User: What surface does the binder cover on this target, a DUF6173 family protein from Clostridiaceae?

The target sequence is: MELNYLNASGKSAVTGNPPLKEILNAIQAFEQNLEEHQEIALKLGGFGQSLTMFAEEIQCINDNMILFKGVSPHGEACTLIQHISQVNFILAAVPKSRDAETARRIKFMI

The starting minibinder is: SEEEEEEELYKSLLEELRNKNLTAEEKKEKAIKFVEERIEFFKKNGYDTKIDEEQLEALKEVLKEMKDKNFILIFLLPPQ

Computed backbone of the complex, before any changes:
């Protein structure tokens, strides 16, 4: 069974790691269903913290590690690194910042 | 409790990564140290650390490519 993997242009690509493809496909599908003024917020629970990150770019370091680059709600540049077996974030649709002219969309870097 | 101790350590790391007076190298060292200490804690308590060691190596690889002093937010979860 081949798993489809969308690149930054939205074209399908075939990779060799099914769990990675499924994670990336889910994020892409969630983003495709956003309203024009909405964007994805990654919400993480753990360590007694509720943390939010606005993802701008996703990379795969290897077949098992996902790298998210983006900004915090305080405007800080941030990076999230997760092993595919430990992915635990929630995708939330949130309104864009009123200071931003356009809503963020994630750049998928293969 | 152990969960409360980890929460305080993680909160302390986030505060240090946000400290504008730290250099990029100091922030990198603190992030690496946090993961290394977590691995040592799990080893001492008999937990499997394979995934955490893979995360450490990925963190080091990512940090080599980073040139900015920008804040790094790292979400690492225990393998429970």
């Amino acid at each position: 069974m081949e798993l489809n993997y969308l690149n930054a242009s939205g074209k399908s690509a075939v990779t060799g790691n099914p769990p990675l493809k499924e994670i990336l496909n889910a994020i892409q599908a969630f983003e495709q269903n956003l309203e024009e003024h909405q964007e994805i917020a990654l919400k993480l629970g753990g360590f007694g913290q509720s943390l939010t990150m606005f993802a701008e770019e996703i990379q795969c370091i290897n077949d098992n590690m996902i790298l998210f680059k983006g900004v915090s709600p305080h405007g800080e540049a941030c990076t999230l690194i997760q092993h595919i077996s430990q992915v635990n974030f929630i995708l939330a649709a949130v309104p864009k910042s009123r200071d931003a002219e356009t809503a963020r969309r994630i750049k998928f870097m293969i | 409790s152990e969960e409360e101790e980890e929460e305080e350590l993680y909160k302390s790391l986030l505060e240090e990564l946000r400290n504008k007076n730290l250099t990029a190298e100091e922030k990198k060292e603190k992030a690496i140290k946090f993961v290394e200490e977590r691995i040592e804690f799990f080893k001492k308590n008999g937990y499997d650390t394979k995934i955490d060691e893979e995360q450490l190596e990925a963190l080091k690889e990512v940090l080599k490519e980073m040139k900015d002093k920008n804040f790094i937010l790292i979400f690492l979860l225990p393998p429970q």

Model: The site is a set of beta strands and nearby loops, mixing hydrophobic and polar side chains. All structures and binding effects here are computed, not measured in a laboratory.

User: The starting design is the current lead. Evaluate the binder replacements I51V and L59I against it.

Model: The variant probably matches it. Both replacements keep hydrophobic residues in the third helix, but neither design settles reliably on the target, so there are no contacts to compare. Neither replacement is kept.

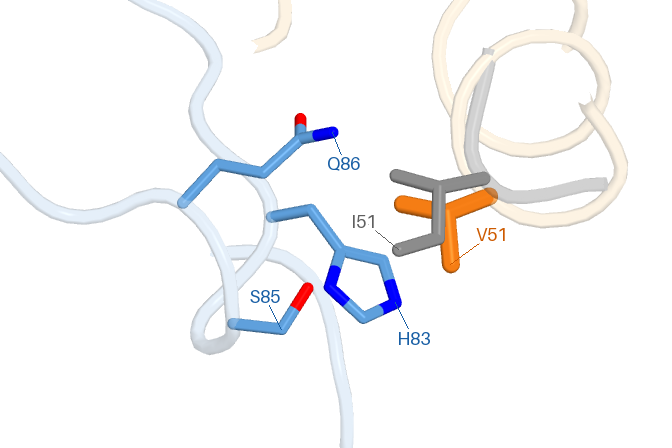
I51V near target H83, S85 and Q86, with old side chains gray, new ones orange and target residues blue in the close-ups. Each close-up shows one of several predicted models, with close polar atoms joined by dashes; a bond that most other predictions lack is treated as absent in the text.

User: Rank K11A against the current lead: which binds more strongly?

Model: Neither; they look equivalent in the prediction. Removing this long, charged side chain from the first helix leaves the binder's placement uncertain, and K11 stays.

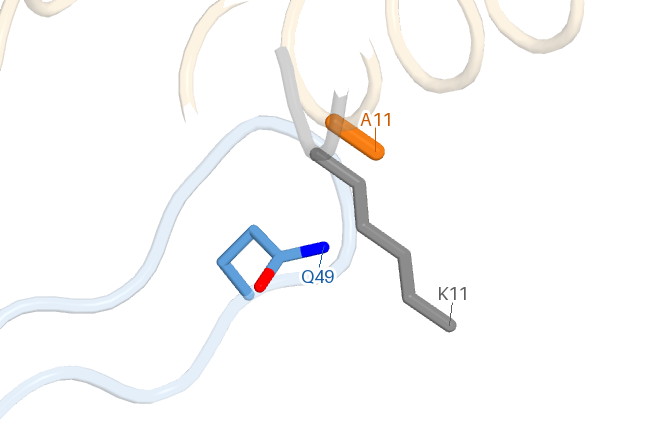
K11A near target Q49.

User: Should I expect R18A with M66L to leave binding intact, or change it?

Model: Expect a change for the worse. The first helix loses a positive charge and a loop trades methionine for branched leucine. Without a dependable pose, the contacts offer no explanation.

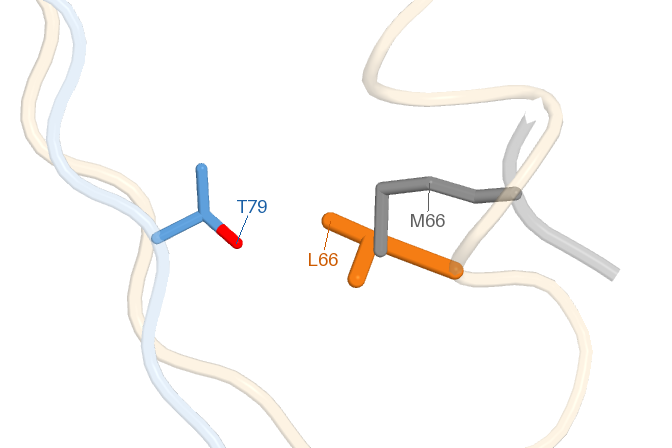
M66L near target T79.

User: Do Y10L and K11Y render the binder less effective?

Model: Yes, it is predicted to be less effective. The pair shifts an aromatic ring one position along the first helix and removes a charge. Neither design docks convincingly, so the cause is unclear.

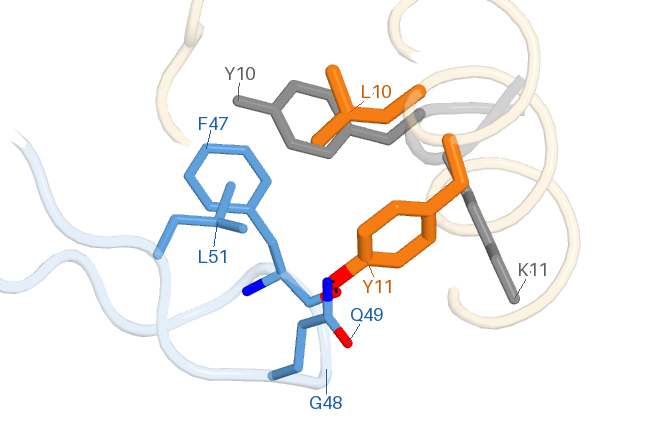
Y10L and K11Y near target F47, G48, Q49 and L51.

User: Evaluate R18K with I74K against the current lead.

Model: It probably underperforms. The first replacement keeps a charge in the first helix, while the second puts a charge at a hydrophobic position in the binder's strand. Neither pose is firm enough to assign blame.

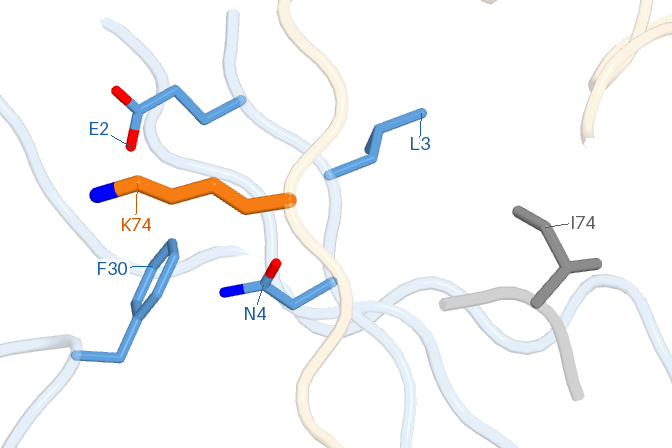
I74K near target E2, L3, N4 and F30, with the old binder laid onto the new pose.

User: Rank V62L with L76F against the current lead.

Model: The current lead is predicted to bind more strongly. Both side chains grow, in the third helix and the loop after the strand, but the placement remains too uncertain to say why that hurts.

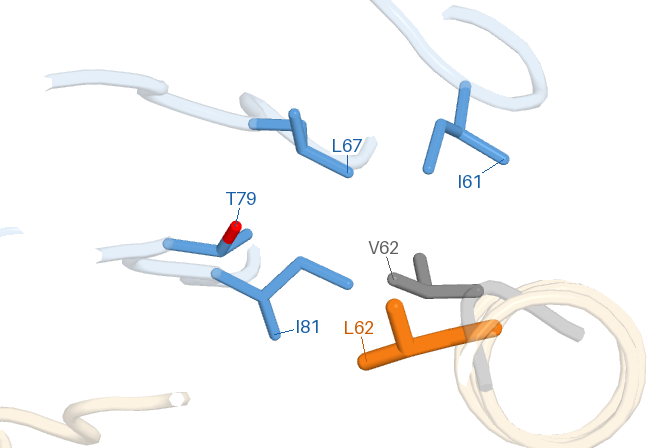
V62L near target I61, L67, T79 and I81.

User: Should I expect L59I with L76N to change binding?

Model: Yes, expect a large change for the better. A well-defined pose appears, with binder I59 against target I81 and binder N76 hydrogen-bonding to the backbone of target Q86. Isoleucine suits a hydrophobic neighbor, and asparagine's amide offers a bond that leucine's side chain cannot. L59I brought no gain alongside I51V, but neither replacement is tested alone, so they share the credit. Both carry forward in the current lead.

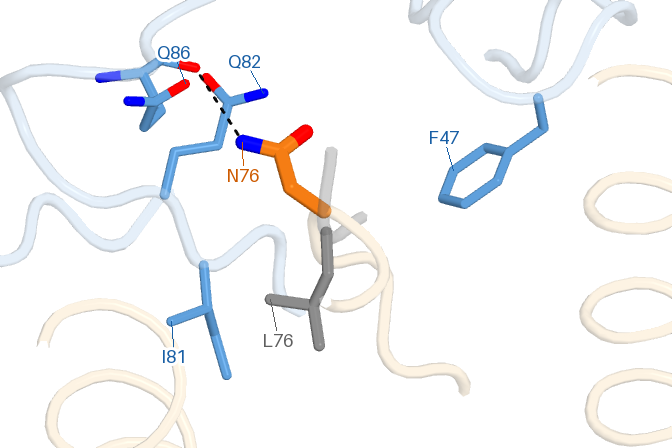
L76N near target F47, I81, Q82 and Q86.

User: Do E3M and E7R make this new lead less effective?

Model: Yes, far less in the prediction, and the pose becomes unreliable. In the first helix, E3 has no lasting target contact, whereas E7 rests on target F47 and G48. A longer, oppositely charged residue at position 7 is the likelier cause, though this trial cannot separate the two.

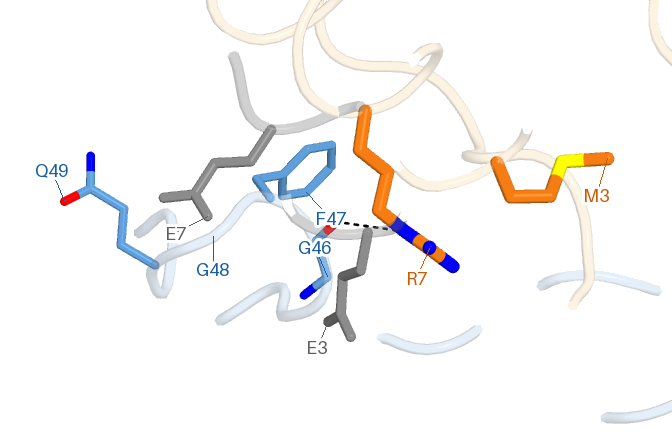
E7R and E3M near target G46, F47, G48 and Q49.

User: Evaluate I51V alone against the current lead.

Model: It probably underperforms. Binder I51 touches target H83 and Q86, while the shorter valine reaches only H83. Binder N76 gains a hydrogen bond to target Q82, but that apparently does not make up for the lost packing.

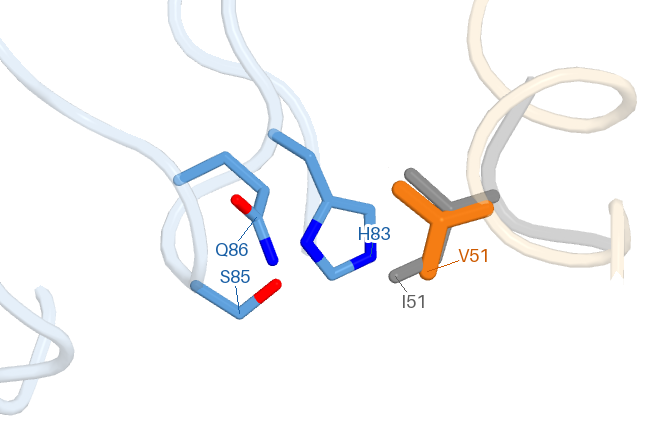
I51V near target H83, S85 and Q86.

User: Rank L73G against the current lead.

Model: The current lead is predicted to bind far more strongly, and the variant has no clear placement. Binder L73 only grazes target T79 and I81, so lost contact explains little. Glycine is flexible and a poor strand former, and may loosen the binder's strand.

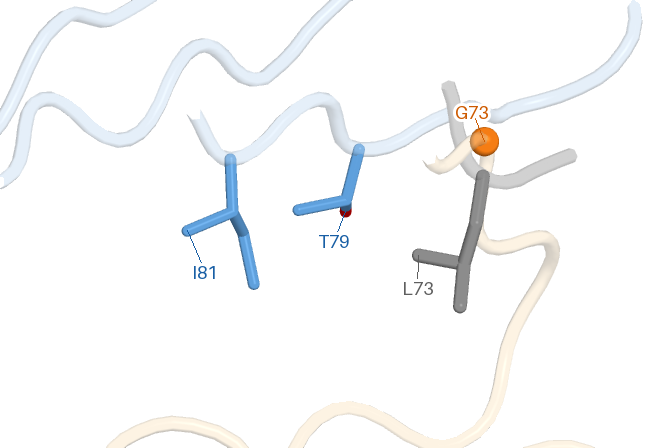
L73G near target T79 and I81.

User: Should I expect K20P to leave binding intact?

Model: Yes, expect it to stay about the same. Neither residue makes lasting target contact from this binder loop, which seems to tolerate proline's rigidity. The current lead keeps K20.

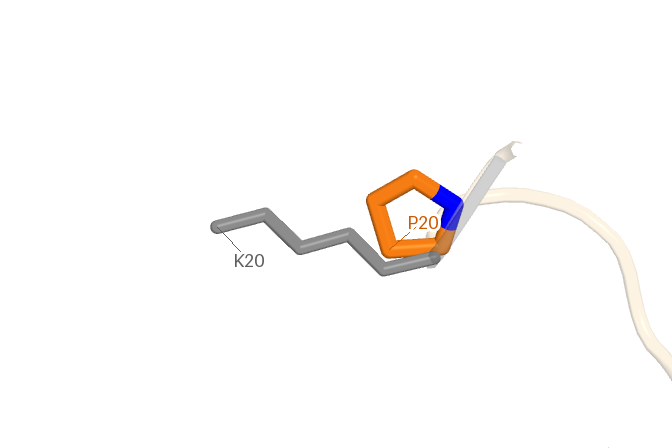
K20P, with no target residue close enough to be drawn.

User: Do R18K and Q55T render the binder less effective?

Model: Yes, the predicted loss is large. Binder R18 hydrogen-bonds to target H74 and forms a salt bridge with target E76; lysine holds neither. In the third helix, Q55 lies against target M65, which threonine only brushes. The pose shifts, and despite new contacts elsewhere, binder E7 loses target F47 and G48, and binder Y10 loses F47. Both replacements shorten a side chain, so either could be responsible.

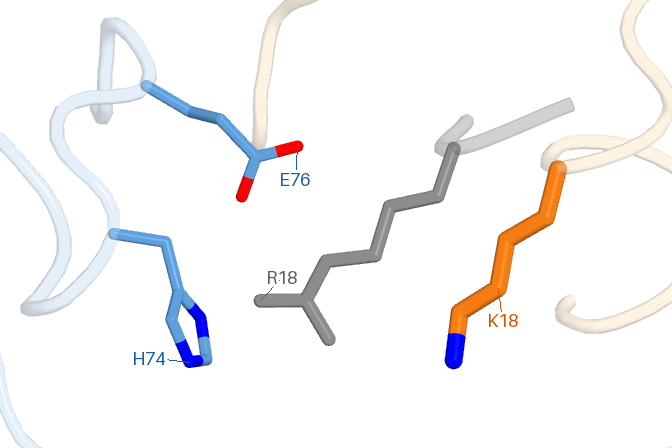
R18K near target H74 and E76.

User: Evaluate N70Y against the current lead.

Model: It probably underperforms by a wide margin, with no trustworthy pose. Binder N70, in the strand, makes a backbone hydrogen bond with target A77. Tyrosine has the same backbone groups, so its bulk or different conformational preferences may be what upsets the pairing.

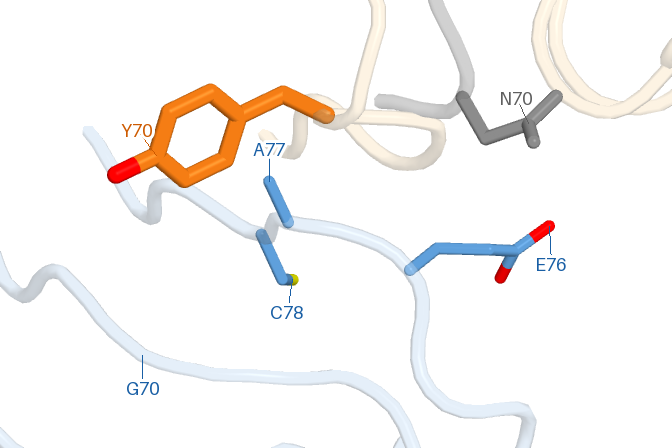
N70Y near target G70, E76, A77 and C78, with the variant laid onto the earlier design's pose.

User: Rank N45K against the current lead.

Model: The variant appears stronger in the prediction. Neither residue at this second-helix position steadily touches the target. Elsewhere, binder E7 gains packing on target G46, and binder N76 a hydrogen bond to target Q82. The effect seems indirect, perhaps through helix stability or charge. N45K joins the current lead.

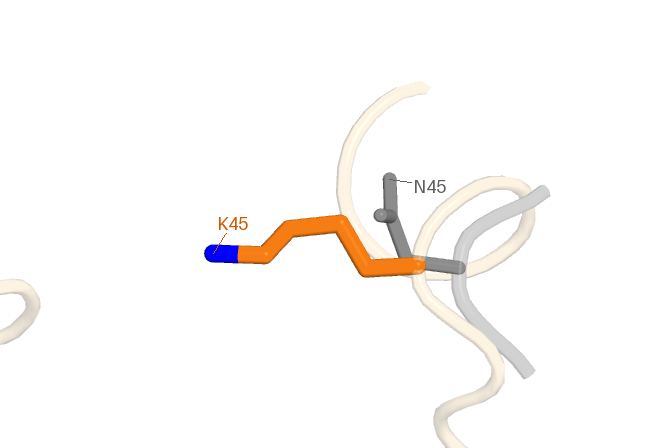
N45K, with no target residue close enough to be drawn.

User: Should I expect K11R with N76D to change binding?

Model: Expect a large change for the worse, with the pose no longer dependable. Binder K11 hydrogen-bonds to the backbone of target G48, and binder N76 to target Q82 and the Q86 backbone. Aspartate lacks asparagine's hydrogen-bond donor, and arginine's broader tip may fit poorly against the target loop. Either could account for the loss.

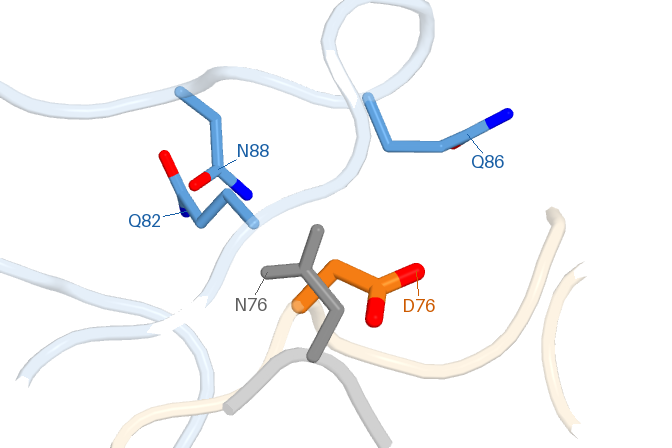
N76D near target Q82, Q86 and N88, with the variant laid onto the earlier design's pose.

User: Does V62I render the binder less effective?

Model: Yes, it is predicted to be far less effective, and its placement turns uncertain. Binder V62 nestles among target L67, T79 and I81. Isoleucine adds just one carbon, which suggests a snug fit. The earlier loss with V62L agrees, though that trial included another replacement and lacked a reliable pose.

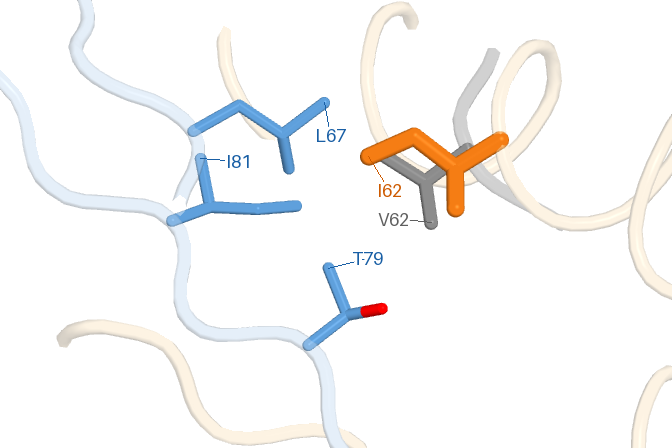
V62I near target L67, T79 and I81.

User: Evaluate L14Q with R18K against the current lead.

Model: It probably underperforms badly. In the first helix, L14 lightly touches target Q49 and L51, and R18 forms its salt bridge with target E76; neither new residue keeps steady contact. The pose shifts, separating binder E7, Y10 and I51 from target G46, L51 and Q86, respectively. Arginine's reach may matter, but R18 is never replaced alone, and polar glutamine could also disturb the helix's packing.

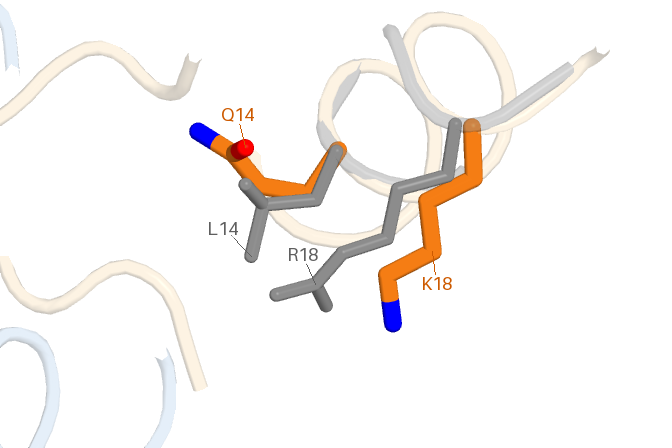
R18K and L14Q, with the old binder laid onto the new pose and no target residue close enough to be drawn.

User: Rank Q55Y against the current lead.

Model: The current lead is predicted to bind far more strongly. Tyrosine keeps glutamine's contact with target M65, adds target I81, Q82 and H83, and hydrogen-bonds to the H83 backbone. Binder P78 also reaches target Q86. Yet binder E7, Y10 and R18 lose packing on target G46, L51 and E76, respectively. The ring may gain local contact at the expense of the first helix's fit.

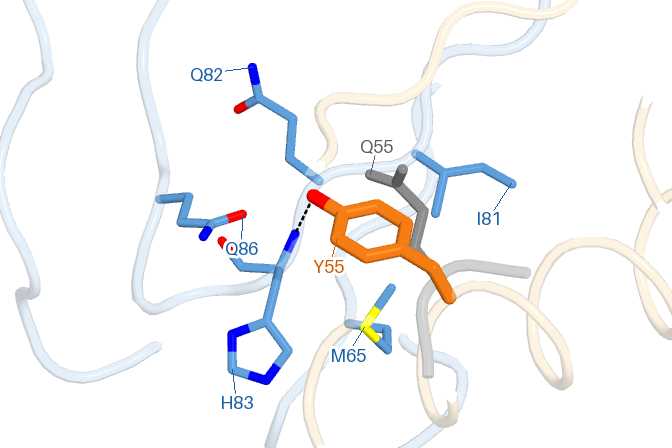
Q55Y near target M65, I81, Q82, H83 and Q86.

User: Which design comes out best overall?

Model: The one carrying N45K, L59I and L76N, which has a well-defined interface and is predicted to bind far better than the start.

Its sequence is: SEEEEEEELYKSLLEELRNKNLTAEEKKEKAIKFVEERIEFFKKKGYDTKIDEEQLEAIKEVLKEMKDKNFILIFNLPPQ

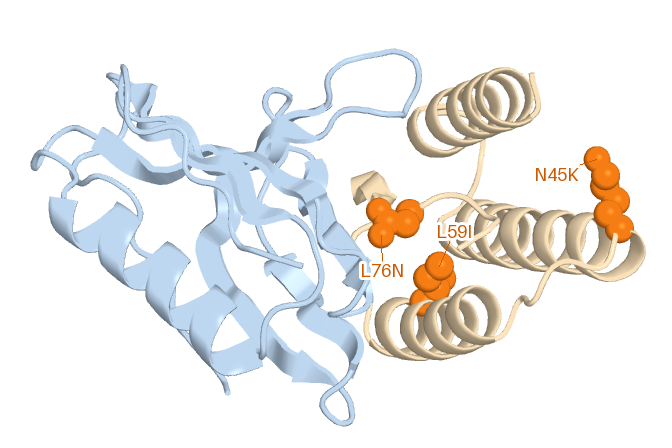
The final complex, with the target pale blue, the binder pale orange and side chains that differ from the start as orange spheres.

User: What does this target want from a binder?

Model: The predictions favor a strand that pairs with the target's own, flanked by helices. Binder N70, I72 and I74 make backbone hydrogen bonds along target A77, T79 and I81, and hydrophobic I74 sits against target L44, F47, L51, C78 and L80. Just beyond, a neutral amide at binder position 76 suits target Q82 and the Q86 backbone.

In the third helix, they favor closely sized hydrophobic residues: I51 against target H83 and Q86, I59 against target I81, and V62 among target L67, T79 and I81. Binder Q55 covers target M65, and binder E54 hydrogen-bonds to target H83. In the first helix, E7, Y10 and K11 hold the target loop around F47 and G48, while R18 offers a long, positive side chain to target E76. Support for those first-helix choices comes from contacts and paired replacements. Away from the interface, lysine is favored at binder position 45.

The predictions disfavor shortening binder I51, enlarging V62, glycine at position 73 and tyrosine at 55 or 70. Added contact at one position is worth little if it unseats the rest of the binder.